A phenylalanine in a surface loop, flanked by an aspartate on one side and a serine and glutamate on the other, marks this site on a hydrogenase maturation protease from Chloroflexota. The starting binder, a 93-residue minibinder, meets the site mainly with its second and third helices. All structures and binding effects here are computed predictions, with no experimental measurement behind them.

Target sequence: MKTIVIGLGNPILGDDGVGWQIARQVQQRSEFPSDIDVDYLSVGGISLMERLIGYDRAILIDSFVTNKNPVGTLFCFSLDELPNRALGHIFSAHDTTLQNALKVGQELGAQLPKEITVVAVESQEVYDFSEQLTPAVAAAVPTAVQAIIDLLGG

Starting binder: SKRPKTIREFIDFVRDFMEKHPEHLGPLKPKLEAMKRLLRKYYGDDEAQDEDFYRSLHENLRHLFEHNGLDEKPGYEDLMAEFRSDLDDFLDR

The two are predicted to dock like this:
Amino acid sequence: MKTIVIGLGNPILGDDGVGWQIARQVQQRSEFPSDIDVDYLSVGGISLMERLIGYDRAILIDSFVTNKNPVGTLFCFSLDELPNRALGHIFSAHDTTLQNALKVGQELGAQLPKEITVVAVESQEVYDFSEQLTPAVAAAVPTAVQAIIDLLGG
Amino acid sequence: SKRPKTIREFIDFVRDFMEKHPEHLGPLKPKLEAMKRLLRKYYGDDEAQDEDFYRSLHENLRHLFEHNGLDEKPGYEDLMAEFRSDLDDFLDR
């Protein structure tokens, strides 16, 4: 089984960088499997789908701005369980959603993951350039890291 | 519009726009230097990013301008329309 873990978002835009921070901390854990790839992307849609080619399993780490849950709320679900909506970088409104890109790639014969898990944190929009997470999002990071380690161990 | 733009090109775009409007944007030059430092920390000058990346940064810059009171100055709406139009031209080059 070939697995990739991808931190999504922009590390200079506050909470939008939480995916990168979680991915980095997962990679630093002593129990992190050495045969699992980690990457960091600030893109969605077709470009993200292309990065997944050749993998059997992917874990995507992102920030969501739904405004329907407290900031810092952790989500963990299969990509198949979500409607095709704009939520973070996975569901970019400017470009084709990841779900649509996967459908096109599969129809063209690309070897794409059959298991895609999304781990995301409800985040706050930031209006300055900052590497810092808001306190509620920062507090969620250790729980998100552990959830990903558990997924990789199971 | 078909060639991904580099981090350096975007930084130059923002600098050039701000230099056209020194009365409005001159005091915000330190924010440009902060953006430049952070972009270079995480990306290389020659690293290309897609259109959505730069539109997101442009939107953050617009909000930053408003946070610093520029929306209370005469001509702000025209300034932001110009910024959006110049971004579109930048992305289309």

Changes are always to the binder, and each design is built from the running best and compared with it.

The first design is L39G+Y43H+N60A. L39 rests on target I12, Y43 lies against target W20 and hydrogen-bonds to target S42, and N60 meets target L13. The combination is predicted to diminish binding sharply. A60 still reaches L13, but G39 and H43 only graze their partners, so lost nonpolar contact is a likely cause.

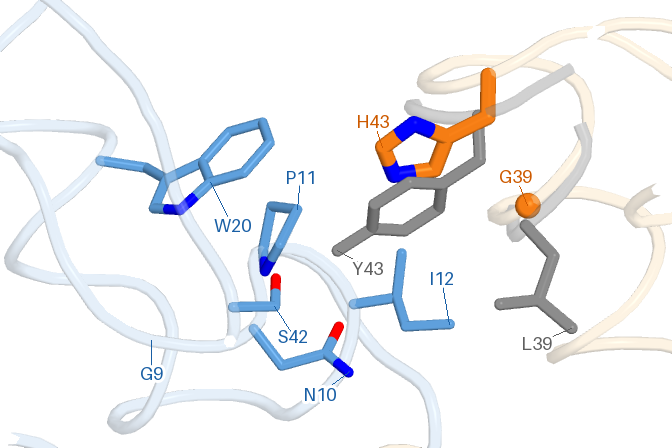
Y43H and L39G near target I12, W20 and S42, with old side chains gray, new ones orange and target residues blue. Throughout, dashed lines are the polar contacts of just the one model drawn; the text goes by what most predictions agree on, which may be fewer bonds.

E51F+L57Q alters E51, which has no lasting target contact, and L57, which touches target L13. Predicted binding is essentially unchanged. F51 finds no partner, and Q57 skims target N10 and I12. Binder Y43 gains a hydrogen bond to N10 while binder K41 stops packing against target E131. Position 57 appears to tolerate a polar side chain.

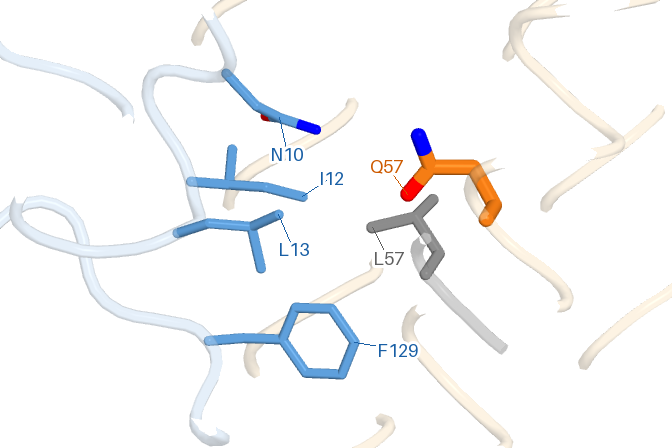
L57Q beside target N10, I12, L13 and F129.

In L38I+F53G, the original L38 nestles among target I12, F129, S130 and E131, while F53 covers target S42. This design is far inferior by the score. It cannot be placed reliably on the target, so contacts offer no explanation, though glycine both removes a ring and tends to weaken a helix.

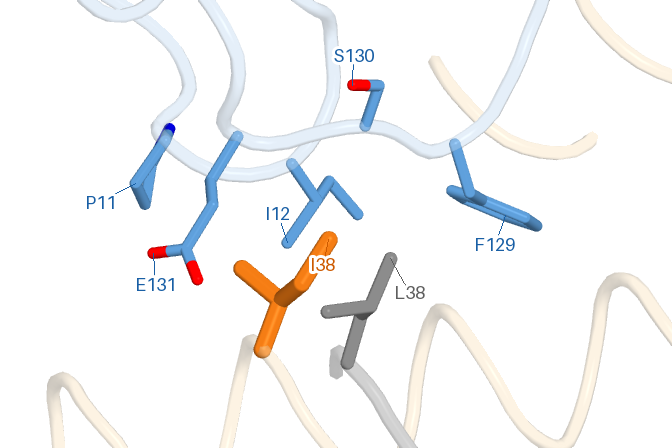
L38I among target I12, F129, S130 and E131.

K31L+K41L replaces two lysines, K31 salt-bridged to target D128 and K41 to target E131. The pair is predicted to destabilize the complex. L31 merely brushes target F129, and L41 hardly reaches E131. Leucine cannot pair with a carboxylate, which probably accounts for the loss.

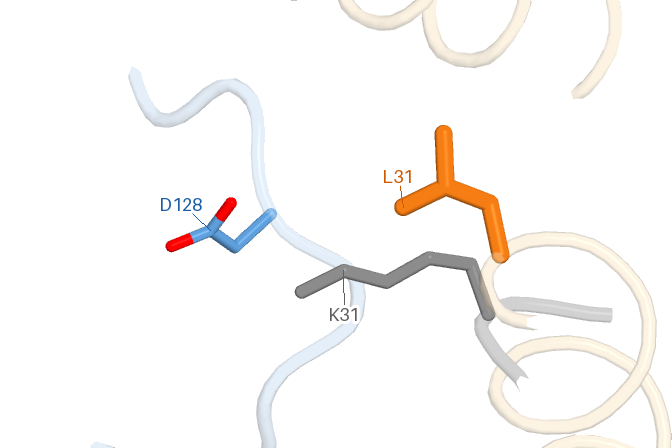
K31L next to target D128.

Next comes D52W+L64R. D52 sits near the like charge of target D95, and L64 leans on target D128. The score stays about level. W52 lies against target H94, while R64 forms a salt bridge with D128 and touches target Y127 and F129. Binder N60 also reaches F129. These contacts look favorable and do not explain the absence of a gain.

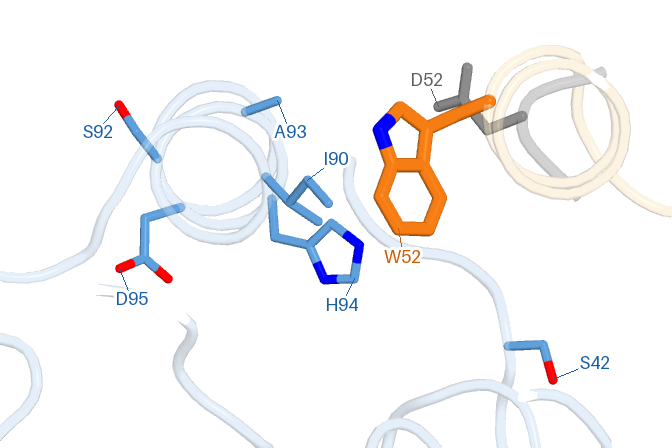
D52W near target H94 and D95.

L38W+K41L changes the leucine lying between target I12 and F129 and the lysine paired with target E131. A large drop in binding is predicted. W38 keeps I12, F129 and E131 but loses target S130, and L41 has no lasting contact. A poorly fitting ring may compound the missing salt bridge.

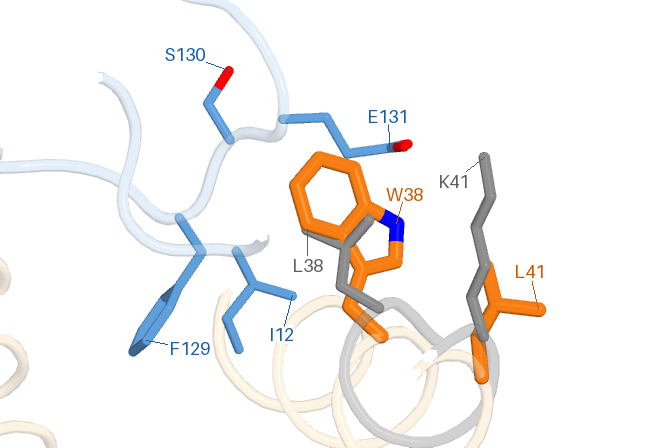
L38W and K41L facing target I12, F129, S130 and E131.

L38T+E51L changes the same leucine, along with E51, which stays off the target. The result is inferior by the score. T38 retains target I12 and E131 but lets go of F129 and S130. Since L51 also touches nothing, the short, polar threonine is the likelier cause.

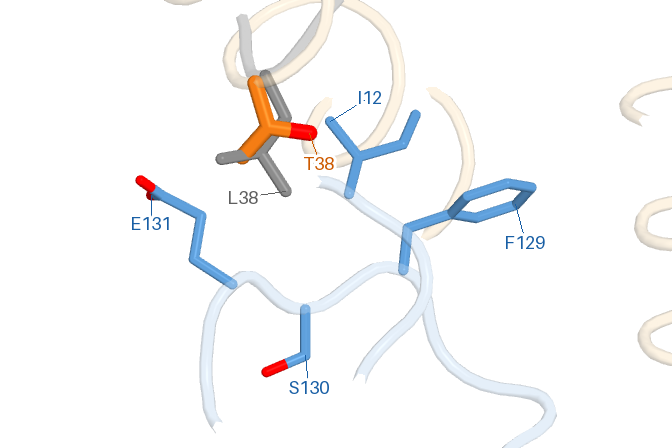
L38T with target I12, F129, S130 and E131.

In L39F+E51D, the old leucine contacts target I12 and the old glutamate has no partner. The predicted stability of the complex scarcely moves. F39 still rests on I12 and D51 stays clear, suggesting that either large hydrophobic residue can serve at position 39.

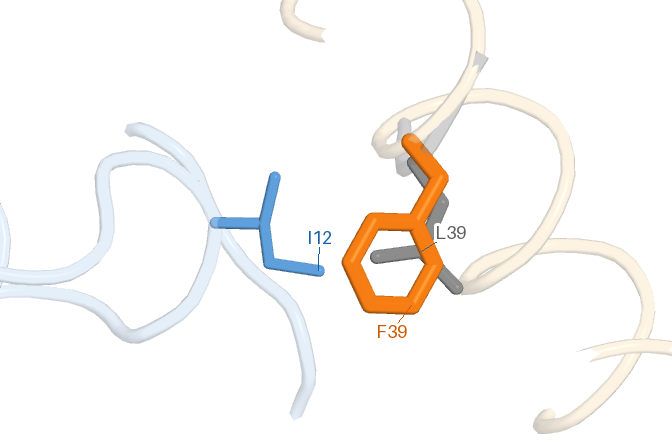
L39F against target I12.

N60D+L61K puts charges where N60 meets target L13 and L61 meets target F129. It is predicted to destabilize the complex severely. The binder shifts, D60 loses steady contact, and K61 ends up against L13. Burying charges against these nonpolar side chains is probably costly.

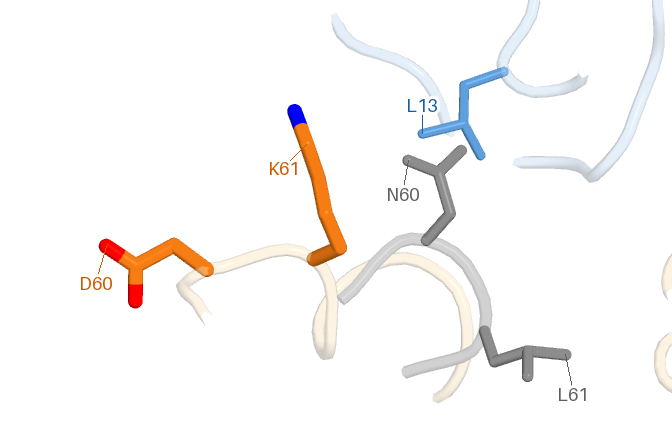
N60D and L61K near target L13, with the old binder laid onto the new pose.

R55T+L57V+N60L involves R55, which grazes target H94, and L57 and N60, both on target L13. These changes are predicted to diminish binding. Yet T55 contacts H94, V57 contacts target F129, and L60 spreads across target L13, V126, Y127 and F129. The contacts do not explain this, although threonine and valine are both relatively poor helix formers.

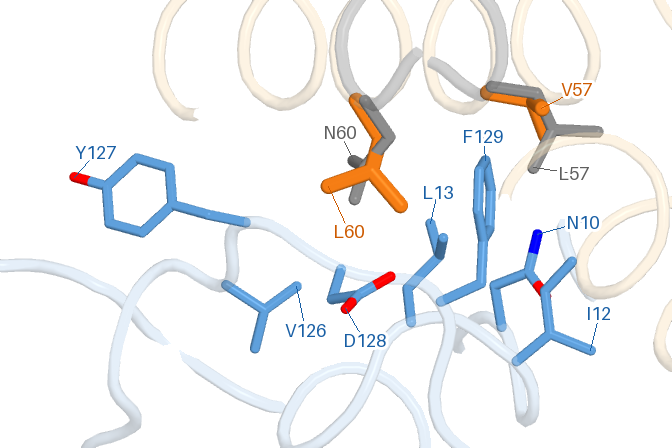
N60L and L57V near target L13, V126, Y127 and F129.

D50R+E51Q+F53S changes D50, a loop residue on target V43, the partnerless E51, and F53 on target S42. By the score, the design is inferior. R50 and binder D52 hydrogen-bond to target S47, but Q51 touches nothing and S53 only skims V43. Binder K41 and Y42 also lose packing on target E131 and I12, respectively. The new polar contacts seem not to repay the lost packing.

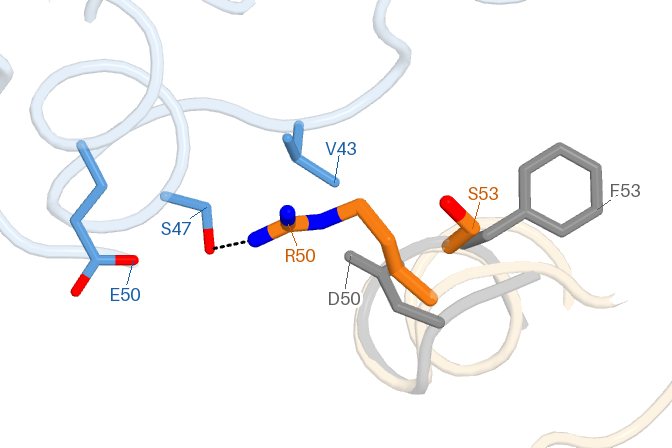
D50R and F53S near target V43 and S47, with the old binder laid onto the new pose.

In L39N+K41L+R55E, the original residues rest on target I12, pair with target E131 and graze target H94, respectively. Binding is predicted to diminish greatly. E55 settles against H94 and binder Y43 hydrogen-bonds to target N10, but N39 and L41 nearly lose their partners. Giving up hydrophobic contact and a salt bridge together likely outweighs those additions.

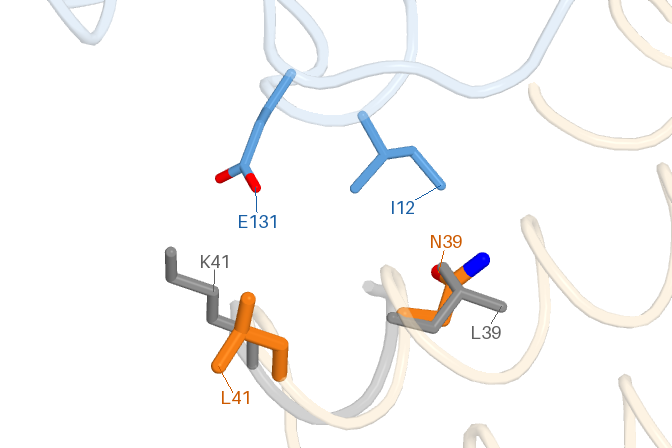
K41L and L39N opposite target E131 and I12.

L38F+K41H+F53Y places new rings at the leucine between target I12 and F129, the lysine on target E131 and the phenylalanine on target S42. The complex is predicted to be less stable. F38 keeps the leucine's partners and Y53 adds target N10, but H41 scarcely meets E131. The missing salt bridge is the most visible suspect.

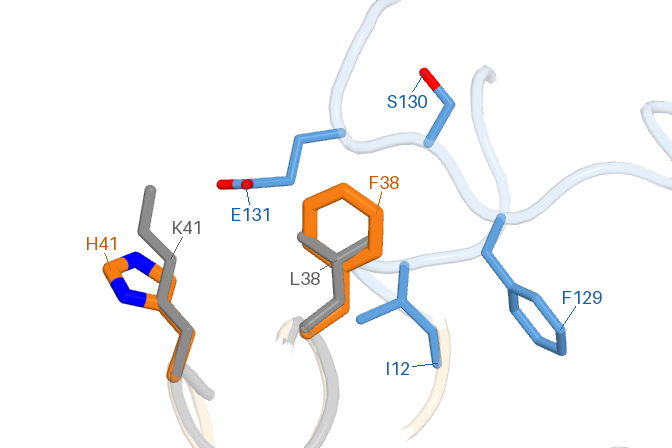
L38F and K41H beside target I12, F129, S130 and E131.

Y42F+L64F alters Y42, which lies on target P11, I12, W20 and E131 and hydrogen-bonds to E131, and L64, which touches target D128. The pair is predicted to boost binding, and it becomes the running best. F42 keeps P11, W20 and E131, without the hydrogen bond, and F64 contacts target F129. Binder Y43 gains a hydrogen bond to target N10, while binder K41 loses its packing on E131 but keeps the salt bridge. A ring against F129 may suit the site better than a leucine against aspartate, though neither change is tested alone.

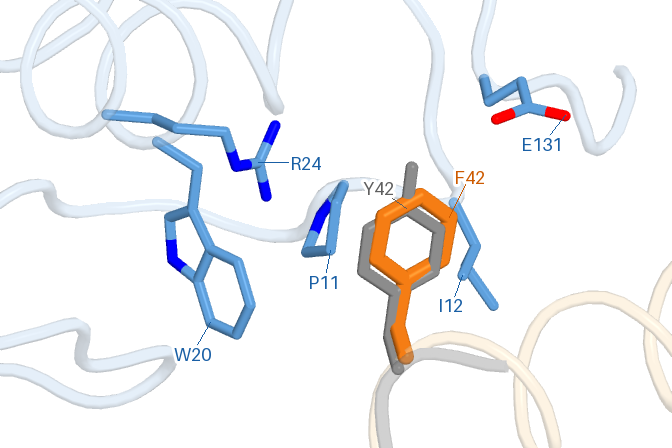
Y42F among target P11, I12, W20 and E131.

A34K+D50P+L57E starts from this new background, where A34 has no lasting contact, D50 hydrogen-bonds to target S47, and L57 brushes target N10, I12 and F129. The design is superior by the score and takes over as the running best. K34 hydrogen-bonds to the F129 backbone, P50 rests on target V43, and E57 hydrogen-bonds to N10. Binder K31 and N68 add contacts with target D128, and binder D52 with V43. Longer polar side chains reaching partners and a stiffer loop could both contribute.

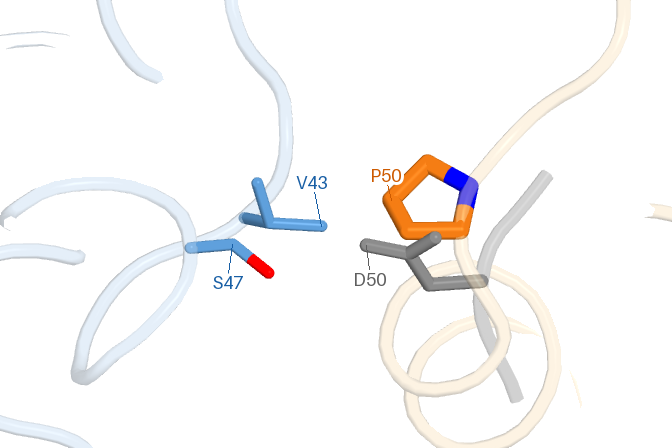
D50P near target V43 and S47.

K31Y+K41H replaces the lysines that form salt bridges with target D128 and E131. It is predicted to destabilize the complex markedly. No reliable binding arrangement emerges, so there are no new contacts to read, but the result agrees with the earlier loss on replacing both lysines.

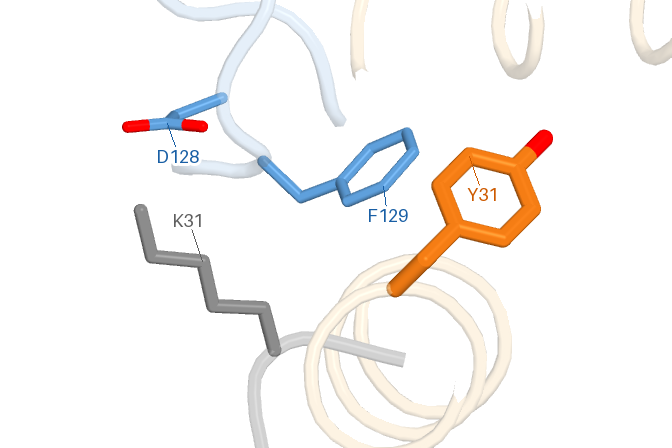
K31Y near target D128 and F129, with the variant laid onto the earlier design's pose.

The best design overall carries A34K+Y42F+D50P+L57E+L64F. It is far superior to the start by the score, and its interface is predicted with confidence.

Final binder: SKRPKTIREFIDFVRDFMEKHPEHLGPLKPKLEKMKRLLRKFYGDDEAQPEDFYRSEHENLRHFFEHNGLDEKPGYEDLMAEFRSDLDDFLDR

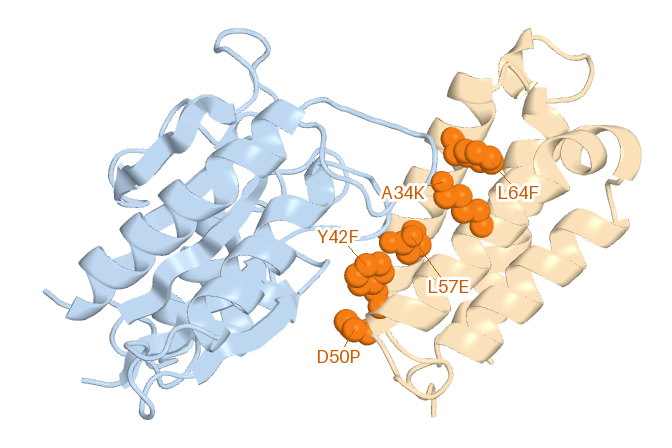
The whole final complex, with the target pale blue, the binder pale orange and side chains that differ from the start as orange spheres.

The predictions favor a hydrophobic center bordered by charged and polar partners. On the binder, they favor leucine at 38 between target I12 and F129, leucine or phenylalanine at 39 on I12, and nonpolar M35, L61 and F64 around F129. Aromatic residues at 42 and 43 cover target P11 and W20, while F53 and P50 cover the stretch at target S42 and V43. Around this center, K31 and K41 pair with target D128 and E131, K34 reaches the F129 backbone, and E57 bonds to target N10. Position 51 stays out of the interface.

Because the changes come in groups, individual roles remain inferences. The predictions nonetheless argue against removing the salt-bridging lysines, replacing L38, putting small or polar residues at 39, stripping the ring from 53, and charging 60 and 61 together where they face target L13 and F129.